# Side-chain preferences of a nanobody against a HEPN domain protein

An aspartate on a helix of the target, a HEPN domain-containing protein from Hyphomicrobiales, formed the polar center of the modelled binding site. The starting nanobody hydrogen-bonded to it through CDR2, while CDR3 lay against a helix near the target's N-terminus.

Target sequence: MRPHLEKARQSLRSAGLLLQAADFDGAVNRAYYACYDAARAVLETIAHLDTREVKTHAGLIRLFNLKIVKPGLMPLAIGRLIGREEQLRLFADYGDGVQERAEAELAVVQATDFVTACADLIERDGGGMSP

Starting nanobody: QVQLQESGGGLVQPGGSLRLSCAASGFISGISTMSWVRQAPGEGREWVSRILQYTGYAYYADSVKGRFTIARDNVKNTLYLLMDSLKSDDTAVYYCARGVLDFSTGLFIDYWGQGTQVTVSS

Modelled complex:
């Protein structure tokens, strides 16, 4: 198990608890960081990059798109989710109101798809028994 | 609370086809991803196929790609595995699995069905 993938799963657990507690901005925040850490795990495992050298969130997302999505290692519909999650986090951070439950639930389900796809890619390529 | 019940297994000749069904029941406060997993005699469990909850994108193990199709009916809450061009190597117990992020506990919980036997022999 990669440390960043474990952190991604921890963030998804936290997002779930925050949904339960009706902290929808918090849930969106944790959903994004789940995607962020899963993307780091993929970049380190599949692209063999030291993601500690990536200084910005936008830089990480751009690198993920360049190294994973553009070459076709992940379907575009899934690969786009991390960027959408960052936009949702930014709107939650800057908005006057709180996120609604439906928006936060959508963010968490999208993050779950993204983290699952990242885990599947890592298992298939770098860590597990092949099919 | 969550229950999964597989059906549709049986004995089939090589080259034959089967459709497995998995009826899901029980309340979930959470998000789930559904999968088919199989276990051949004397082997560990082997992942076969997964369908993602939001995108509906389907993944397949290389050993079954092009021959098996996973499908989901959200109205009937039923998962399917359509198996074509069956080979003796496909002989196994097939399990439906549901990985749930449970919102009330924050835990990832795996639910498994009882399995349905698929036997491919001449």
């Amino acid at each position: 198990m990669r440390p960043h993938l474990e952190k991604a799963r921890q963030s998804l657990r936290s997002a779930g608890l925050l949904l339960q507690a009706a902290d929808f901005d918090g849930a969106v925040n944790r959903a994004y960081y789940a995607c962020y850490d899963a993307a780091r795990a993929v970049l380190e495992t599949i692209a063999h990059l030291d993601t500690r050298e990536v200084k910005t969130h936008a830089g990480l997302i751009r690198l993920f798109n360049l190294k994973i999505v553009k070459p076709g290692l992940m379907p575009l519909a899934i690969g786009r989710l991390i960027g959408r999650e960052e936009q949702l986090r930014l709107f939650a951070d800057y908005g006057d109101g709180v996120q609604e439950r439906a928006e936060a639930e959508l963010a968490v389900v999208q993050a779950t798809d993204f983290v699952t796809a990242c885990a599947d890619l890592i298992e298939r390529d770098g860590g597990g028994m092949s099919p | 609370q969550v229950q999964l019940q597989e059906s549709g297994g049986g004995l089939v000749q090589p080259g034959g086809s089967l459709r497995l069904s998995c009826a899901a029941s029980g309340f979930i406060s959470g998000i789930s991803t559904m999968s088919w997993v199989r276990q051949a005699p004397g082997e560990g469990r082997e992942w076969v196929s997964r369908i993602l909850q939001y995108t509906g994108y389907a993944y397949y193990a290389d050993s079954v790609k092009g021959r098996f199709t996973i499908a989901r009916d959200n109205v009937k809450n039923t998962l399917y595995l359509l198996m074509d061009s069956l080979k003796s190597d496909d002989t196994a117990v097939y399990y439906c699995a549901r990985g749930v992020l449970d919102f009330s506990t924050g835990l990832f919980i795996d639910y498994w069905g009882q399995g349905t036997q698929v036997t491919v022999s001449s």

No candidate was made or assayed; all structures and binding effects were predicted. Each candidate was compared with its parent, the best design up to that point. Residues are numbered sequentially along each chain, without an antibody numbering scheme.

## CDR3 and the CDR2 tyrosines

With Thr105 to Phe in CDR3, the modelled complex seemed more loosely bound. The threonine had only grazed target Leu17. The candidate could not be placed reliably on the target, so contacts did not explain the loss.

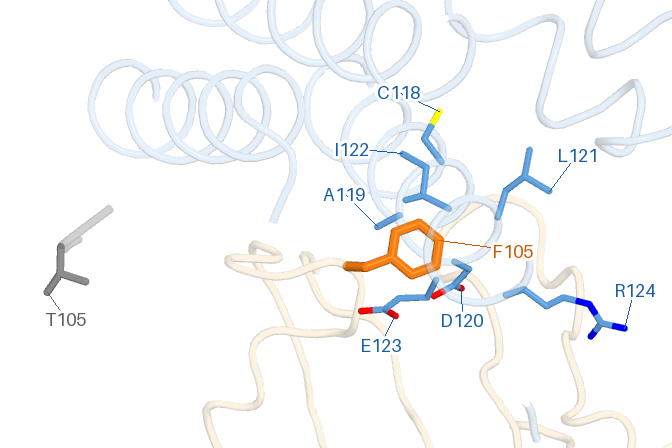
Thr105 to Phe, overlaid on the parent's pose, with the old side chain gray, the new one orange and target residues Cys118 through Arg124 blue. Each close-up shows one of several predicted models, with close polar atoms joined by dashes; the text follows the consensus of the predictions, so the two can differ.

A candidate carrying Leu101 to His, also in CDR3, was predicted to bind worse than the parent. The leucine had packed against target Leu12 and Arg13, whereas the histidine's position was uncertain. A polar ring may suit this patch of leucine and arginine carbons poorly.

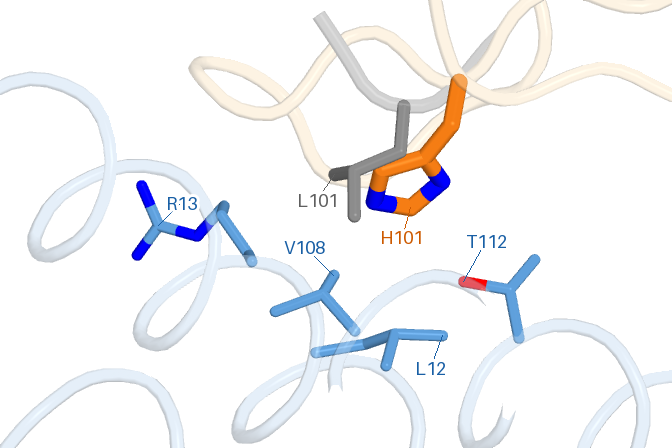
Leu101 to His, beside target Leu12 and Arg13.

Combining Tyr57 to Met in CDR2 with Thr105 to Phe was detrimental to predicted binding. Tyr57 had covered target Pro75 and Ile78, and Thr105 had bordered Leu17, but no dependable pose emerged. Because Phe105 was unfavorable alone, the methionine's effect remained unclear.

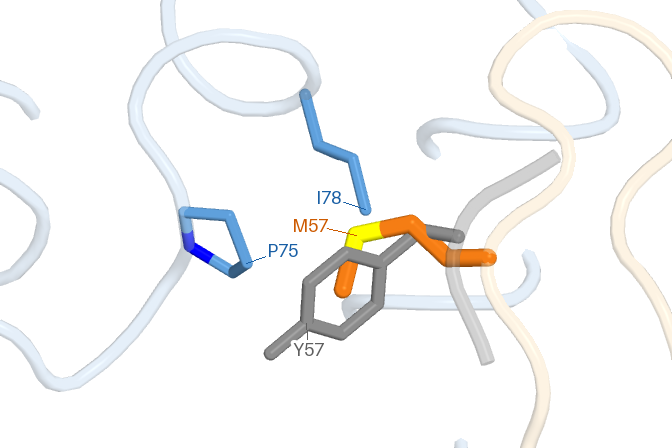
Tyr57 to Met, beside target Pro75 and Ile78.

With Leu101 to Tyr, computed binding weakened. No reliable arrangement replaced the leucine's packing on target Leu12 and Arg13. Together with the histidine result, this suggested that the patch accommodates a branched aliphatic side chain better than a flat ring bearing polar atoms.

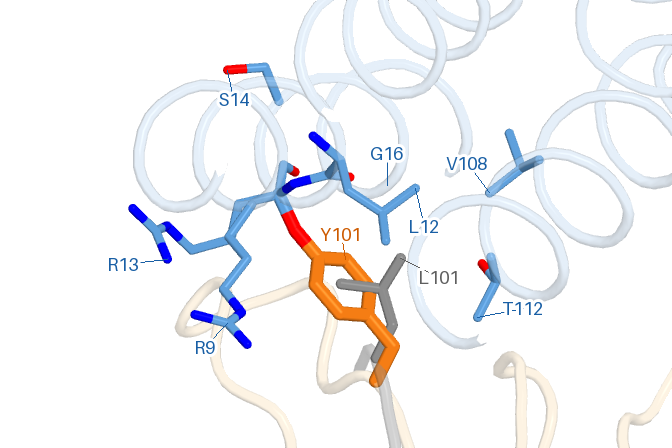
Leu101 to Tyr, among target Arg9, Leu12, Arg13 and Gly16.

With Tyr54 to Ile in CDR2 and Phe103 to Trp in CDR3, the predicted complex appeared less tightly bound. Tyr54 had lain across target Leu106, Val109, Gln110 and Asp113, and Phe103 against target Gly16 and Leu19. The new contacts were unresolved, and either the lost ring or the enlarged one could have been responsible.

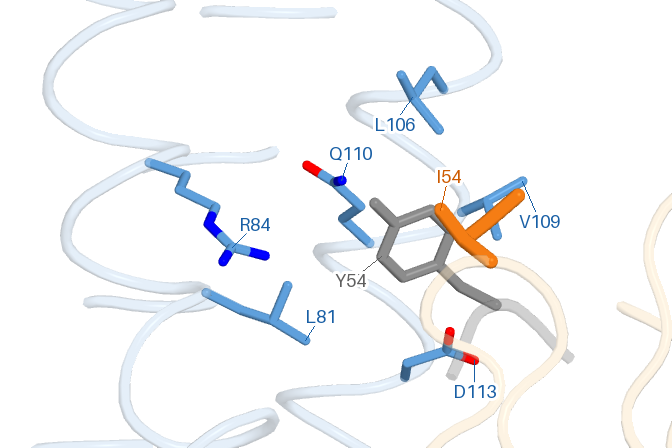
Tyr54 to Ile, among target Leu106, Val109, Gln110 and Asp113.

The candidate pairing Tyr57 to Gln with Gly106 to Asp in CDR3 was predicted to bind far worse. In the parent, Tyr57 rested on target Pro75 and Ile78, and Gly106 brushed target Arg13 and Leu17. The candidate had no trustworthy pose, leaving lost aromatic packing and crowding at the glycine site as possible causes.

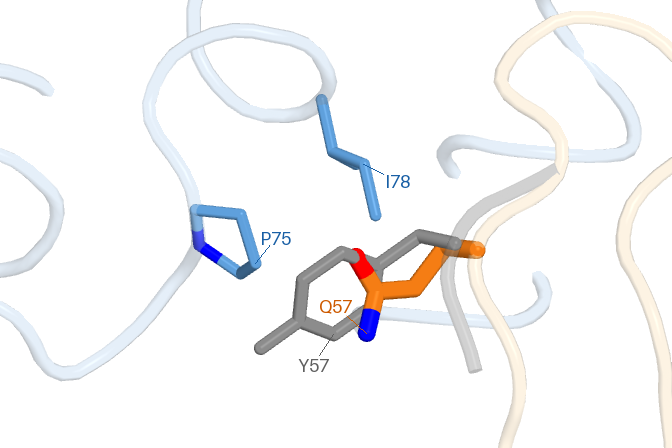
Tyr57 to Gln, beside target Pro75 and Ile78.

Tyr54 to Glu alone was unfavorable for modelled binding. Besides its broad packing, the tyrosine had hydrogen-bonded to target Gln110 and, through backbone, to Asp113. Glutamate could not be positioned with confidence, but it would offer less nonpolar surface and might be repelled by the aspartate.

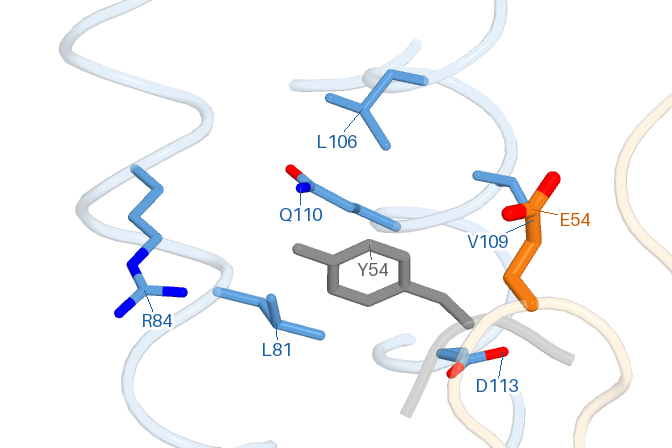
Tyr54 to Glu, overlaid on the parent's pose near target Val109, Gln110 and Asp113.

With Ser104 to Ile and Thr105 to Asn in CDR3, predicted binding declined. Both original residues had lightly touched target Leu17, and the serine also reached Gln20. Those marginal contacts did not account for the result, and the candidate's pose was uncertain. The starting design remained the parent.

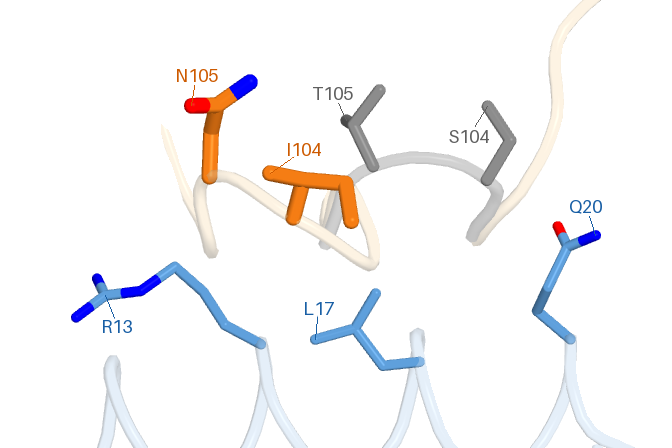
Ser104 to Ile and Thr105 to Asn, overlaid on the parent's pose near target Arg13, Leu17 and Gln20.

## CDR1 and CDR3 along the target helices

With Ile31 to Val in CDR1 and Phe103 to Tyr, the modelled complex seemed far more tightly bound. The shorter valine kept target Val109 and Thr112 but gave up Val108. Tyr103 retained the phenylalanine's contacts with target Gly16 and Leu19 and added that same Val108. The smaller residue may have made room for the longer one, although neither edit was examined alone. Both were carried forward.

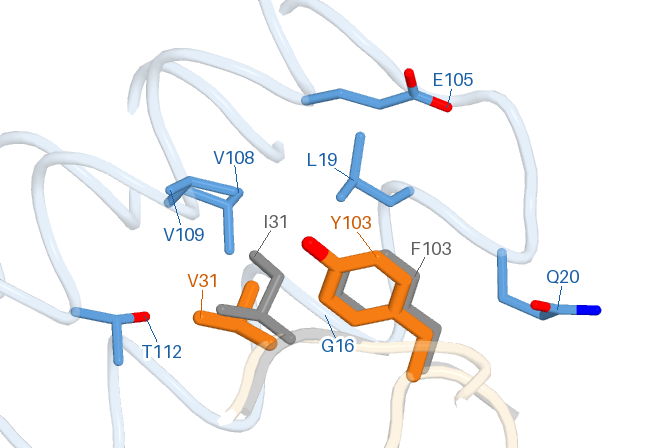
Phe103 to Tyr and Ile31 to Val, among target Gly16, Leu19, Val108, Val109 and Thr112.

A candidate with Gly99 to Met and Leu107 to Glu, both in CDR3, was predicted to bind better than this new parent. Gly99 had grazed target Pro131, whereas methionine made no persistent target contact. Glu107, like the leucine, only skimmed target Arg13, and elsewhere binder Tyr59 gained packing on target Met129. Charge attraction to the arginine may have helped, but the contacts gave no clear explanation. Both edits were retained.

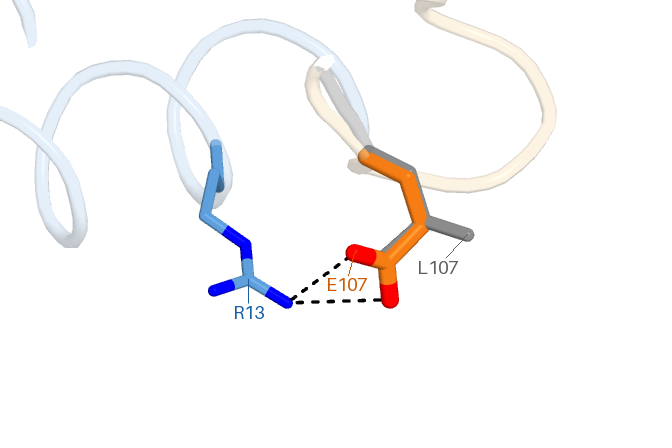
Leu107 to Glu, beside target Arg13.

Ser104 to Asp together with Phe108 to Val in CDR3 was strongly detrimental to computed binding. The serine had sat loosely by target Leu17 and Gln20, while the phenylalanine had spanned target Arg9, Leu12 and Arg13. No reliable pose was obtained. Valine was probably too short to cover that surface, though the added charge could also have contributed.

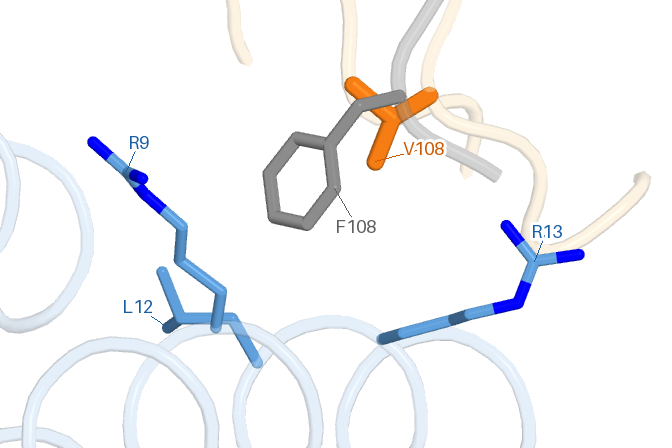
Phe108 to Val, beside target Arg9, Leu12 and Arg13.

With Ser29 to Asn in CDR1, predicted binding improved. Serine had scarcely reached target Gln20, whereas asparagine formed a hydrogen bond with it. The longer side chain, whose amide can both donate and accept such bonds, plausibly bridged the gap. Binder Tyr59 lost its contact with target Met129, but the candidate still became the parent.

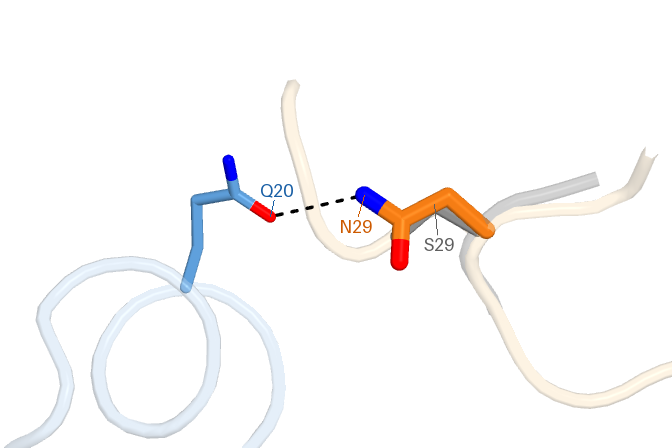
Ser29 to Asn, beside target Gln20.

## Binder Gly106 and the aromatic contacts

With Tyr57 to Gly and Gly106 to Pro, the computed complex appeared much more loosely bound. Removing the ring abolished packing on target Pro75 and left only a glancing contact with Ile78. Proline pressed against target Arg13 and Leu17, which glycine had merely brushed, and binder Tyr59 gained target Ile78 while losing Arg124. The new packing apparently did not compensate for the missing ring or for altered backbone flexibility.

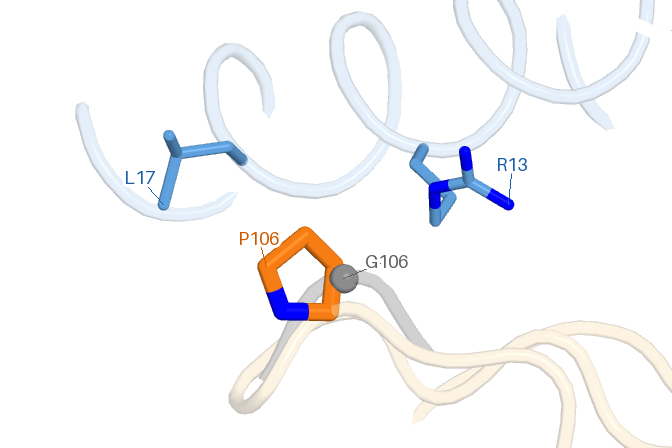
Gly106 to Pro, beside target Arg13 and Leu17.

The candidate carrying only Gly106 to Trp was predicted to bind far worse than the parent. Glycine had fitted lightly against target Arg13 and Leu17, but with tryptophan the complex had no well-defined pose. Aspartate and proline here had also accompanied large losses, albeit alongside other edits. The position therefore seemed to need glycine's small size or backbone freedom.

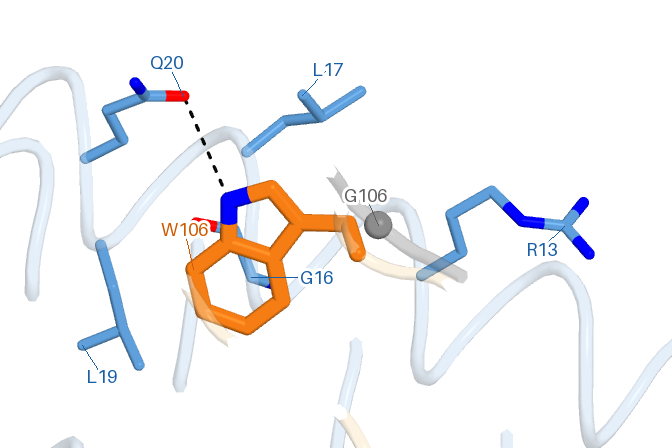
Gly106 to Trp, among target Arg13, Gly16, Leu17 and Gln20.

For predicted binding, Tyr57 to Phe was roughly neutral. Phenylalanine preserved the packing on target Pro75 and Ile78, and binder Tyr59 also picked up Ile78. The ring thus appeared sufficient for this nonpolar patch, with little contribution from the hydroxyl. The parent kept its tyrosine.

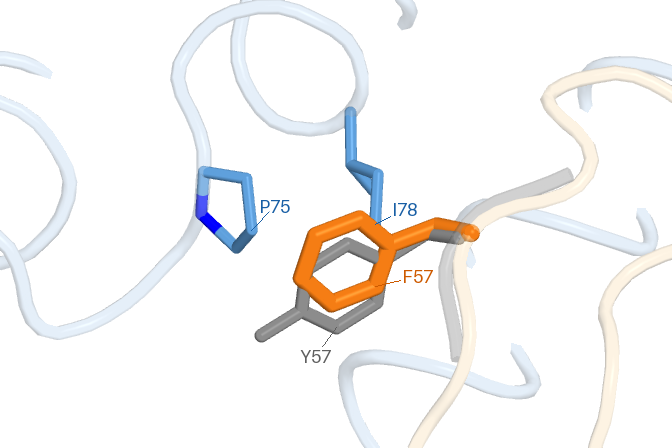
Tyr57 to Phe, beside target Pro75 and Ile78.

With Tyr54 to Phe and Phe108 to Glu, modelled binding weakened sharply. Phe54 still lay on target Leu106, Val109 and Gln110 and kept the backbone hydrogen bond to Asp113. However, it lost the hydrogen bond to Gln110 and the packing on Leu81 and Asp113. Glu108 only grazed target Arg13, where the ring had covered Arg9, Leu12 and Arg13, and binder Tyr59 lost target Arg124. A complementary charge seemed a poor substitute for aromatic packing, although the two edits' effects could not be separated.

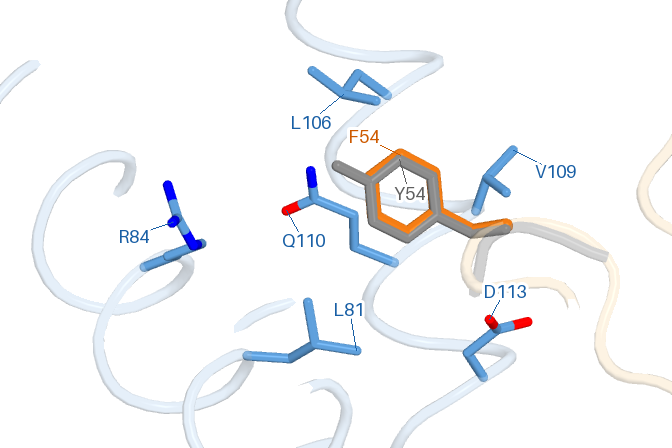
Tyr54 to Phe, among target Leu81, Leu106, Val109, Gln110 and Asp113.

## The whole interface

The best design carried Ser29 to Asn, Ile31 to Val, Gly99 to Met, Phe103 to Tyr and Leu107 to Glu. It was predicted to bind far better than the starting nanobody, and its interface was modelled with confidence.

Final nanobody: QVQLQESGGGLVQPGGSLRLSCAASGFINGVSTMSWVRQAPGEGREWVSRILQYTGYAYYADSVKGRFTIARDNVKNTLYLLMDSLKSDDTAVYYCARMVLDYSTGEFIDYWGQGTQVTVSS

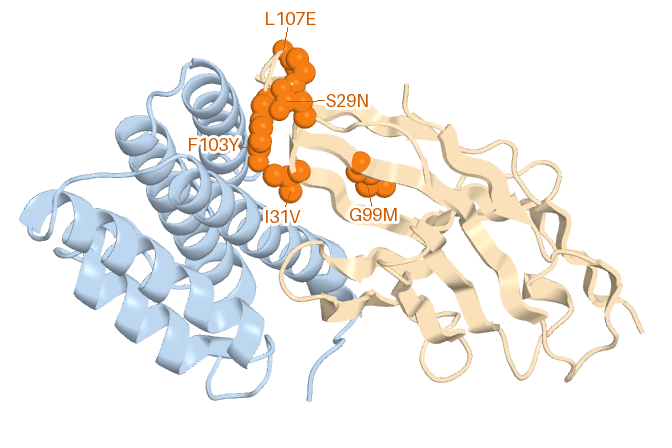
The final complex, with the target pale blue, the binder pale orange and side chains that differ from the start shown as orange spheres.

In CDR2, the predictions favored tyrosine at position 54, for broad packing and a hydrogen bond to target Gln110, and either tyrosine or phenylalanine at 57, over target Pro75 and Ile78. Binder Gln53, Tyr54 and Thr55 hydrogen-bonded to target Asp113, binder Leu52 and Tyr59 packed along the same helix, and binder Arg50 formed a salt bridge with target Asp120. Of these, only Tyr54 was varied.

Elsewhere on the binder, the predictions favored leucine at 101 and phenylalanine at 108 against target Leu12 and Arg13, glycine at 106, and an amide at 29 to reach target Gln20. Val31 with Tyr103, and Met99 with Glu107, were supported only as pairs. The computed results argued against polar rings at 101, bulky aromatics at 105 or 106 and glutamate at 54. Less directly, because other edits came along, they also disfavored removing the rings at 57 and 108.